# Editing a minibinder against an Oikopleura dioica lipocalin-family protein

The target is a lipocalin/cytosolic fatty-acid binding domain-containing protein from Oikopleura dioica, possibly just one domain of it.

Target sequence: MVPKEIQNLAATWKQTGQENIDKQLEAAGLGWAKRKIAVNLSTTVTFSFPDDDTFYVDFVTKVMSKKEKFSISKVTKHKNFLDEDVESELFVEDGHLVMVTKGGSPGEIRTVRIVEGDKLTIKTTVVKKNVTGIRTFERQK

Starting binder: SSIKEIIESLLEILDTILEEVFPIYIKIKSFFEKKKKKSKDDKKDKLEKKIDNLDKIFEKMVDMLEKIHDFLEKKEKEQ

A model of the two together, with the target as the first chain:
Amino acid sequence: MVPKEIQNLAATWKQTGQENIDKQLEAAGLGWAKRKIAVNLSTTVTFSFPDDDTFYVDFVTKVMSKKEKFSISKVTKHKNFLDEDVESELFVEDGHLVMVTKGGSPGEIRTVRIVEGDKLTIKTTVVKKNVTGIRTFERQK
Amino acid sequence: SSIKEIIESLLEILDTILEEVFPIYIKIKSFFEKKKKKSKDDKKDKLEKKIDNLDKIFEKMVDMLEKIHDFLEKKEKEQ
């Protein structure tokens, strides 16, 4: 059963703002050109729970789209933004969905998804450098 | 002016190039995407190939600008 605390993530979310994304991307190893492109892109993300163990992420920008599938209970092997093999684990902390990604060149990445009504905040931290980037979103109907 | 000042100017030129080219790429891509939506199936395939080629050219340009920028930053630190 998908934890009740995170079921409200299931929606389409359109980006409304961002903070410190250039620094967070630099800390994560993204080169100058790709950082410049990324900070000027607006993101639409769709989350869903198709079954009791699956978290689906559909990420869309004007340049690219990507669909990712994560296990809620088990470690998921996938590719990071640098096309490196990484592993991600999901858990609930303080009523919020947390994803910890390990194995890539930036080291541990911690992603916290915080829903407050129709507002979503996604905080991405490069743990070893203690650099956090923030994106904010609004729930679409 | 010093070698460092020349390198800094070149880095600013690279910033300007990327900032001006990216919106142009998006405009051209959007034009082809709109034309593809209005087209019949055989023309959709041709337009999709044009979009793919545009994306590849842009990606190659981004990779090249990245390499030049990295080289210049390294040289700036050596000054």

The target's site comprises the helical residues Trp32, Ala33, Lys34, Lys36, Ile37 and Asn40, with Gly31, Leu41, Lys62 and Val63 in loops. The 79-residue binder meets it with two helices. All structures and outcomes here are computed, so even the plausible ones remain unmeasured predictions.

Each step edits the template, meaning the best design so far, and is compared with it.

## Step 1: Glu66 to Met

Problem: Binder Glu66, on helix 2, lies against target Gly31, Trp32 and Ala33 and hydrogen bonds to the backbone of the latter two. What happens when it becomes Met?

Solution: The edit is predicted to be very harmful and is dropped. No reliable binding arrangement emerges. Trp32 and Ala33 begin a target helix, where backbone NH groups need partners, and Met probably cannot replace the oxygen acceptors of Glu.

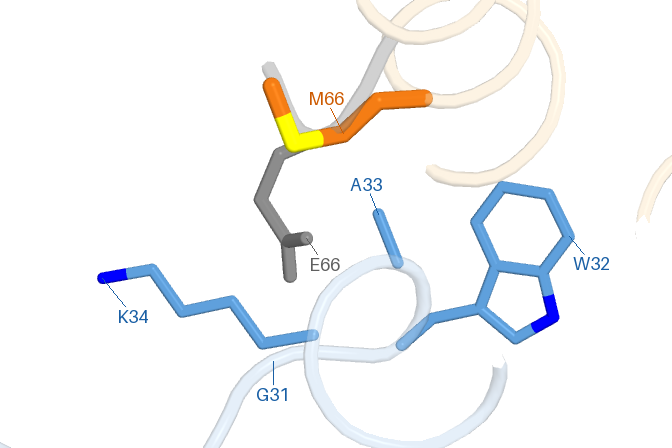
Glu66 to Met near target Gly31 to Lys34, with the old side chain gray, the new one orange and target residues blue. Each close-up shows one of several predicted models, with close polar atoms joined by dashes; the text follows the consensus of the predictions, so the two can differ.

## Step 2: Leu18 to Phe and Phe22 to Tyr

Problem: On binder helix 1, Leu18 touches target Trp32, Ala33 and Lys36, while Phe22 touches Ile37, Leu41 and Val63. How do Phe and Tyr fare in their places?

Solution: The modelled interaction gets weaker, so the template stays. Phe18 meets target Lys36 and Ile37, and Tyr22 loses Leu41. Binder Glu66 gains a hydrogen bond to the target's Lys34 backbone, but it and Leu65 stop resting against Trp32. The added bulk may shift the binder, though neither edit is tested alone.

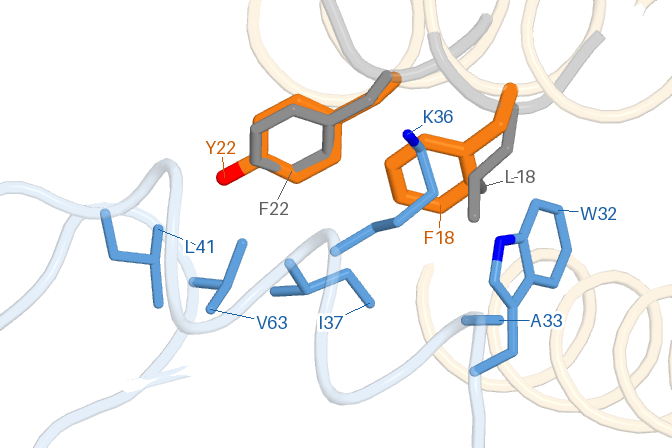
Leu18 to Phe and Phe22 to Tyr, with target Trp32, Ala33, Lys36, Ile37, Leu41 and Val63.

## Step 3: Glu19 to Met

Problem: Binder Glu19, on helix 1, forms a salt bridge with target Lys36. What does an uncharged Met do here?

Solution: This edit is predicted to be helpful and enters the template. Met19 lies along Lys36, and binder Asp15 now makes the salt bridge. Lysine has a hydrocarbon stem and a charged tip, and this arrangement probably suits both.

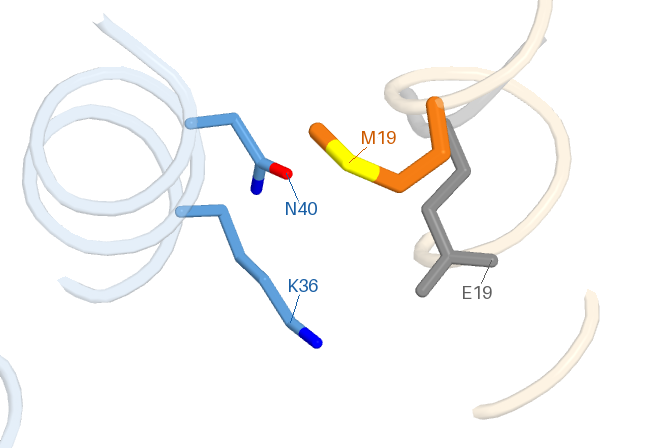
Glu19 to Met beside target Lys36 and Asn40.

## Step 4: Asp15 to Gln and Glu66 to Arg

Problem: Binder Asp15, on helix 1, pairs with target Lys36, and Glu66 bonds to the backbone of target Trp32 and Ala33. What follows from Gln at 15 and Arg at 66?

Solution: The modelled interaction gets much weaker, and both edits are discarded. The binder has no dependable placement. Gln cannot form a salt bridge, and Arg donates hydrogen bonds where acceptors seem needed, so either could be responsible.

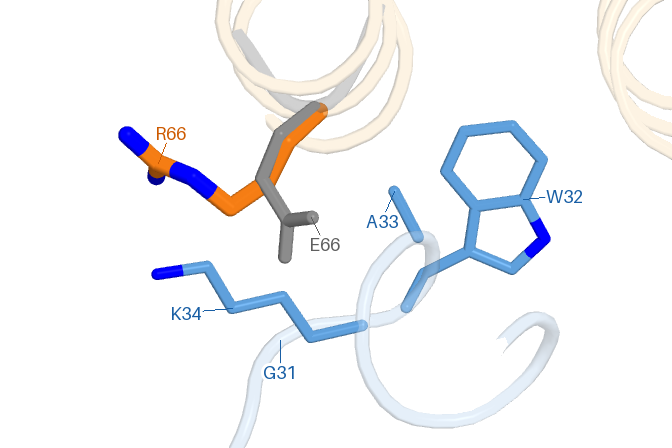
Glu66 to Arg, overlaid on the template's pose near target Gly31 to Lys34.

## Step 5: Lys29 to Gln and His69 to Arg

Problem: Binder Lys29, on helix 1, hydrogen bonds to the backbone of target Val63, while His69, on helix 2, rests against target Trp32. How does the design respond to Gln and Arg, respectively?

Solution: The pair is predicted to be very harmful and is not kept. The complex is too uncertain to read contacts from. These residues sit at opposite ends of the interface, and loosening either end might explain the result.

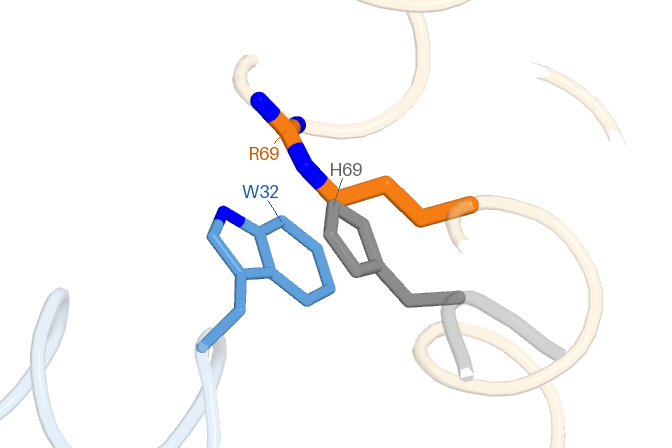
His69 to Arg next to target Trp32.

## Step 6: Phe22 to Ile and Ile26 to Met

Problem: Binder Phe22 covers target Ile37, Leu41 and Val63, and Ile26, a turn further along helix 1, touches target Lys62. What comes of Ile at 22 with Met at 26?

Solution: The template stands, because the modelled interaction gets weaker. Ile22 retains only target Ile37, while Met26 reaches Leu41 as well as Lys62. Binder Met19 and Tyr25 pick up target Asn40 and Val63, respectively, but Lys29 loses its backbone hydrogen bond, which may outweigh those gains.

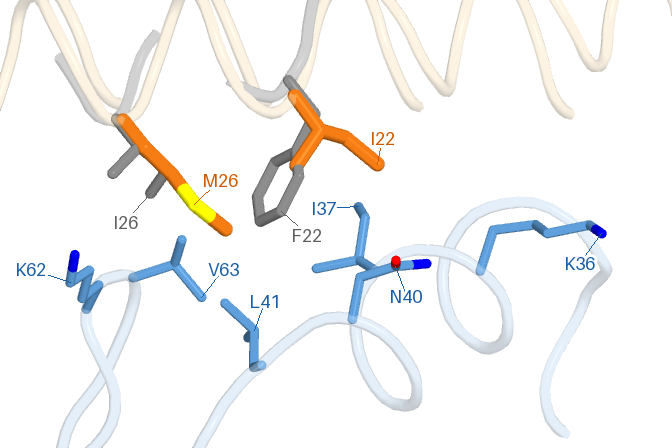
Phe22 to Ile and Ile26 to Met, with target Lys36, Ile37, Asn40, Leu41, Lys62 and Val63.

## Step 7: Phe58 to Leu

Problem: Binder Phe58, on helix 2, sits against target Ile37. What is the effect of Leu?

Solution: Leu is predicted to be harmful, so Phe stays. Leu58 makes no lasting target contact, binder Val62 moves from target Ile37 to Lys34, and Glu66 loses its packing against Trp32. The smaller side chain is probably too short to reach Ile37.

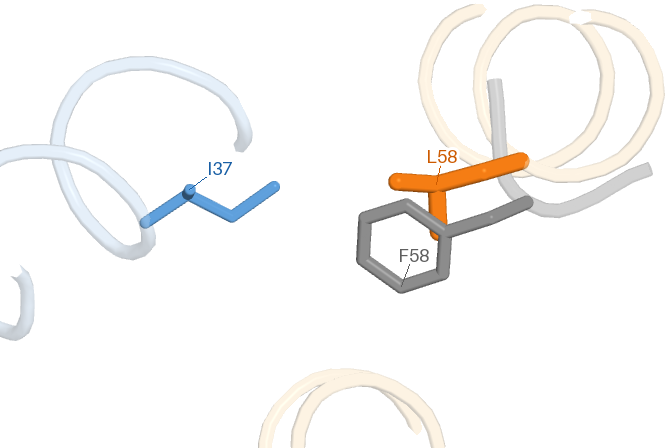
Phe58 to Leu near target Ile37.

## Step 8: Phe22 to Leu and Lys67 to Arg

Problem: Binder Phe22 contacts target Ile37, Leu41 and Val63, whereas Lys67, on helix 2, has no regular partner on the target. How do Leu22 and Arg67 compare?

Solution: The modelled interaction gets stronger, and both edits join the template. Leu22 touches only target Ile37, binder Tyr25 settles against Val63, and Arg67 stays out of contact. Unlike in step 6, Lys29 keeps its hydrogen bond. Leu favors helices more than Ile and may fit better here, but its contribution cannot be separated from that of Arg67.

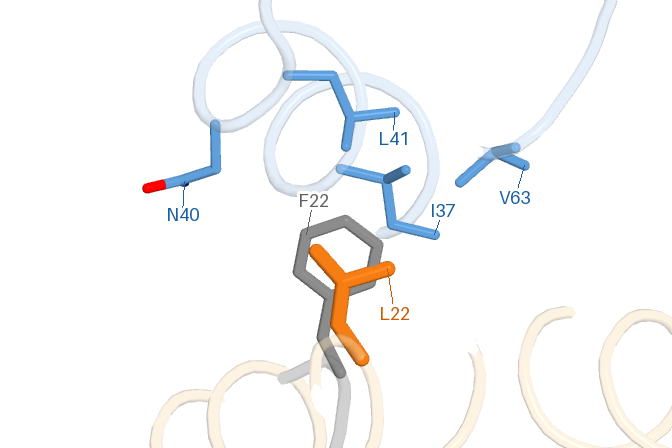
Phe22 to Leu among target Ile37, Asn40, Leu41 and Val63.

## Step 9: Leu22 to Gln and Ile26 to Ala

Problem: Binder Leu22 touches target Ile37, and Ile26 touches target Lys62 and Val63. What if they become Gln and Ala?

Solution: Together they are predicted to be very harmful, and neither is retained. Gln22 still meets Ile37, while Ala26 keeps only Lys62. A polar group and a shortened side chain probably cover this hydrophobic patch poorly.

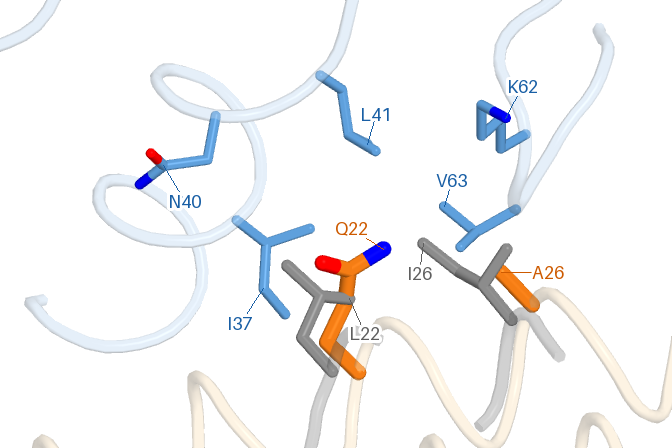
Leu22 to Gln and Ile26 to Ala, with target Ile37, Asn40, Leu41, Lys62 and Val63.

## Step 10: Leu22 to Glu

Problem: Binder Leu22 rests on target Ile37. How does Glu perform in that spot?

Solution: With Glu, the modelled interaction gets much weaker, so Leu remains. The Ile37 contact persists, but holding a charge against a nonpolar surface likely costs favorable interactions with water. A contact can survive while its chemistry is unsuitable.

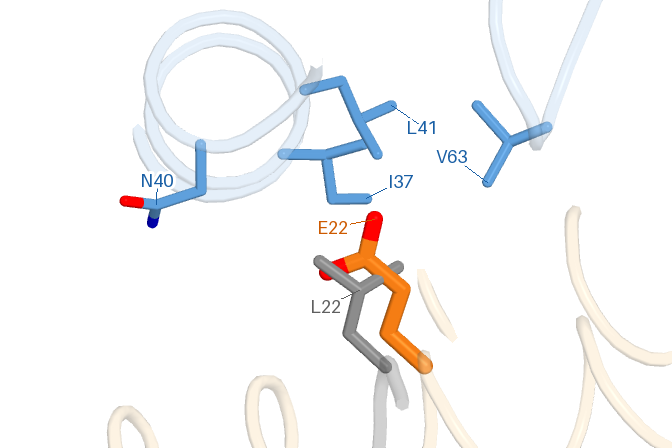
Leu22 to Glu facing target Ile37, Asn40, Leu41 and Val63.

## Step 11: Glu66 to Lys

Problem: Binder Glu66 nestles by target Gly31 and bonds to the Trp32 and Ala33 backbone. What does reversing its charge with Lys do?

Solution: The reversal is predicted to be very harmful and is left behind. Lys66 only grazes Trp32 and Ala33. Binder Met19 gains target Asn40, but Lys29 loses its bond to Val63. Lys cannot accept hydrogen bonds, and its charge probably opposes the partial positive charge at the start of the target helix.

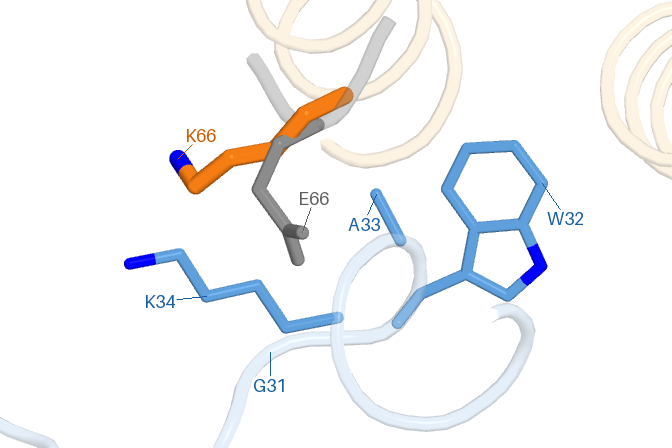
Glu66 to Lys beside target Gly31 to Lys34.

## Step 12: Asp15 to Ile and Glu66 to Lys

Problem: Binder Asp15 forms a salt bridge with target Lys36, and Glu66 holds the backbone of target Trp32 and Ala33. What results from combining Ile15 with Lys66?

Solution: The modelled interaction gets far weaker, leaving the template unchanged. No trustworthy complex is found. Lys66 alone is already very harmful in the predictions, so little can be concluded about Ile15.

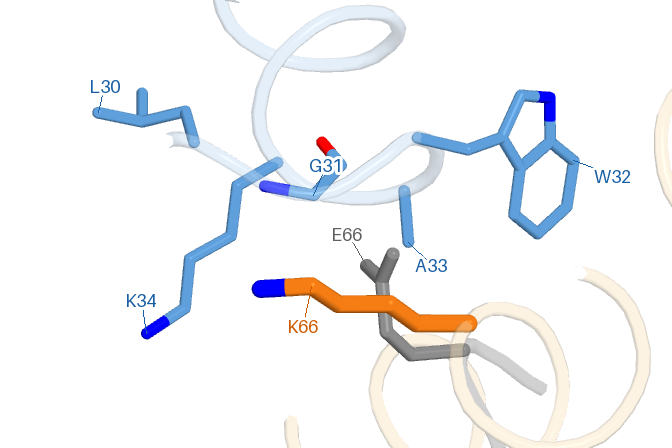
Glu66 to Lys, superimposed on the template's pose with target Leu30 to Lys34.

## Step 13: Leu18 to Phe and His69 to Met

Problem: Binder Leu18 sits among target Trp32, Ala33, Lys36 and Ile37, and His69 flanks Trp32. How do Phe18 and Met69 work together?

Solution: This combination is predicted to be very harmful and is set aside. Both positions keep their partners, and binder Asp15, Met19 and Ile26 gain packing against target Trp32, Asn40 and Leu41, respectively. However, binder Leu14 and Leu65 lose Trp32, and Val62 loses Ile37. As in step 2, Phe18 may crowd out its neighbors, although Met69 could also contribute.

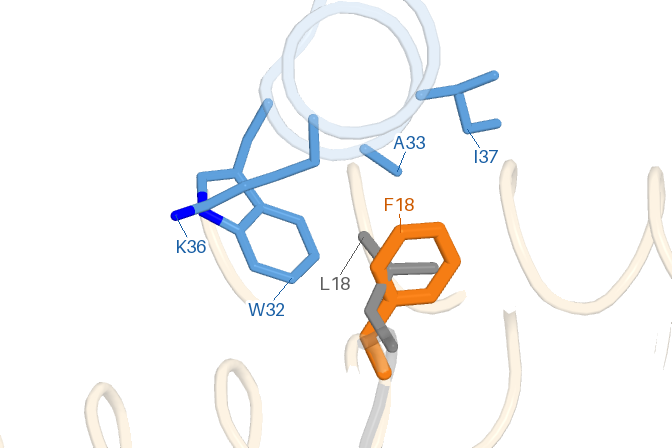
Leu18 to Phe amid target Trp32, Ala33, Lys36 and Ile37.

## Step 14: Lys29 to Glu and Glu66 to Phe

Problem: Binder Lys29 bonds to the backbone of target Val63, and Glu66 to that of target Trp32 and Ala33. What happens with Glu29 and Phe66?

Solution: Both are discarded, as the modelled interaction gets much weaker. The binder's position becomes uncertain. Glu cannot donate a hydrogen bond as Lys does, and Phe cannot accept one as Glu does, so both backbone anchors are probably gone.

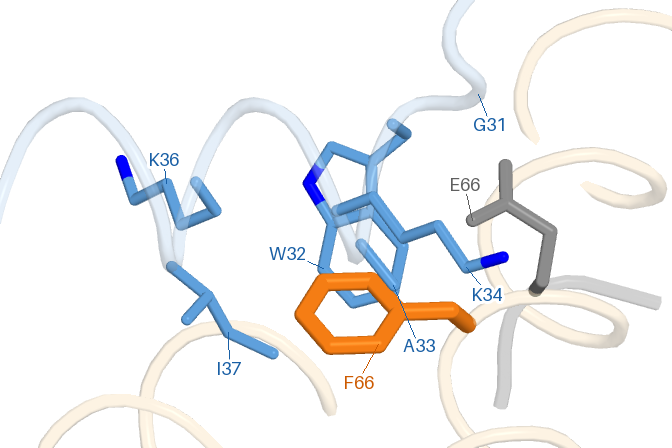
Glu66 to Phe, placed on the template's pose with target Gly31 to Lys34, Lys36 and Ile37.

## Step 15: Glu59 to Met and Glu66 to Gln

Problem: On binder helix 2, Glu59 has no consistent target contact, while Glu66 touches target Gly31, Trp32 and Ala33, with hydrogen bonds to the latter two. What is the effect of Met59 with Gln66?

Solution: The pair is predicted to be helpful and is carried into the template. Gln66 no longer presses against Trp32 but preserves the backbone bonds, and Met59 brushes target Lys34. Gln retains a side-chain oxygen, which suggests that position 66 needs an acceptor more than a negative charge. Which edit brings the gain is unresolved.

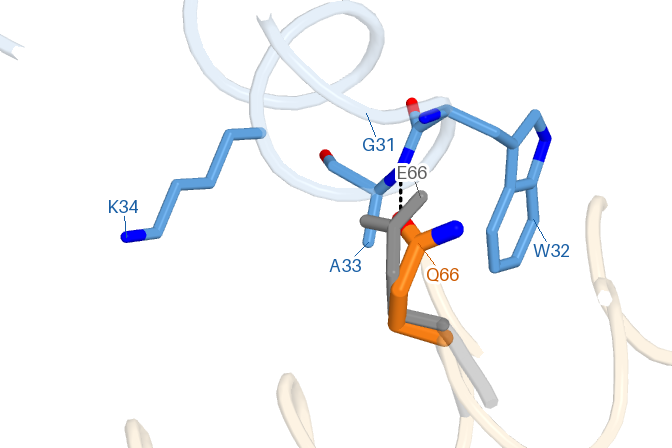
Glu66 to Gln alongside target Gly31 to Lys34.

## Step 16: Lys49 to Gln

Problem: Binder Lys49, on helix 2, makes no sustained target contact. What does Gln do there?

Solution: The edit is predicted to be harmless but offers no clear gain, so it is not adopted. Gln49 also stays off the target, which likely explains the similar result.

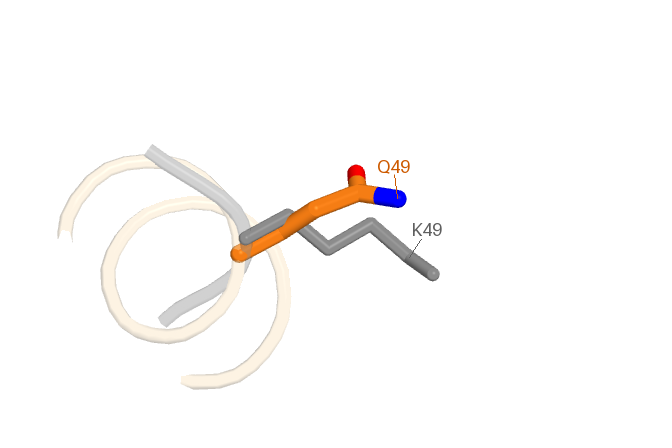
Lys49 to Gln, with no target residue near enough to show.

## Step 17: Glu8 to Arg and Asn53 to Asp

Problem: Neither binder Glu8, on helix 1, nor Asn53, on helix 2, consistently touches the target. How do Arg8 and Asp53 affect the design?

Solution: The modelled interaction is about the same, and the template is retained. Binder Gln66 picks up packing against target Trp32, but neither new residue engages the target, so their charges probably matter little.

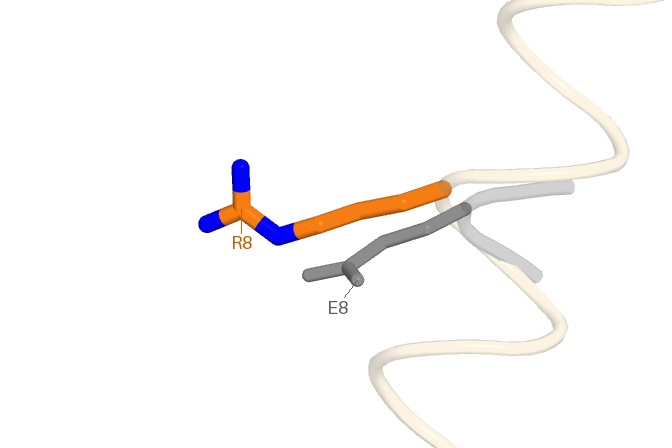
Glu8 to Arg, with no target residue within drawing range.

## The resulting design

The best design comes from step 15 and carries Glu19 to Met, Phe22 to Leu, Glu59 to Met, Glu66 to Gln and Lys67 to Arg. Its modelled interaction is much stronger than that of the starting binder, and its interface is predicted with confidence.

Final sequence: SSIKEIIESLLEILDTILMEVLPIYIKIKSFFEKKKKKSKDDKKDKLEKKIDNLDKIFMKMVDMLQRIHDFLEKKEKEQ

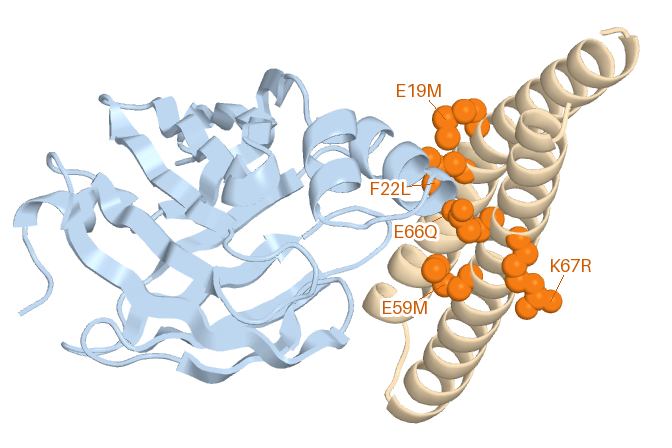
The whole final complex, with the target pale blue, the binder pale orange and side chains that differ from the start as orange spheres.

## What this target wants from a binder

The predictions favor a hydrogen-bond acceptor, Gln or Glu, at binder position 66, facing the backbone of target Trp32 and Ala33. Designs with Met, Lys, Arg or Phe there all fare badly. At the other end, they favor keeping binder Lys29 bonded to the target's Val63 backbone, though it is never edited alone.

Between these anchors, the favored design surrounds target Trp32 with binder Leu14, Asp15, Leu18, Leu65 and His69, and gives target Lys36 a salt bridge from Asp15 and a nonpolar neighbor in Met19. Target Ile37 is best served by hydrophobic side chains of fitting size: binder Leu18, Leu22, Phe58 and Val62. Binder Tyr25 and Ile26 cover the loop bearing target Val63 and Lys62.

The predictions disfavor a charge at binder position 22 and shrinking Phe58 to Leu. Less certainly, since the evidence comes from paired edits, they argue against Phe at 18, Gln at 22 and replacing His69. The edits tried at binder positions 8, 49 and 53, away from the interface, make little predicted difference.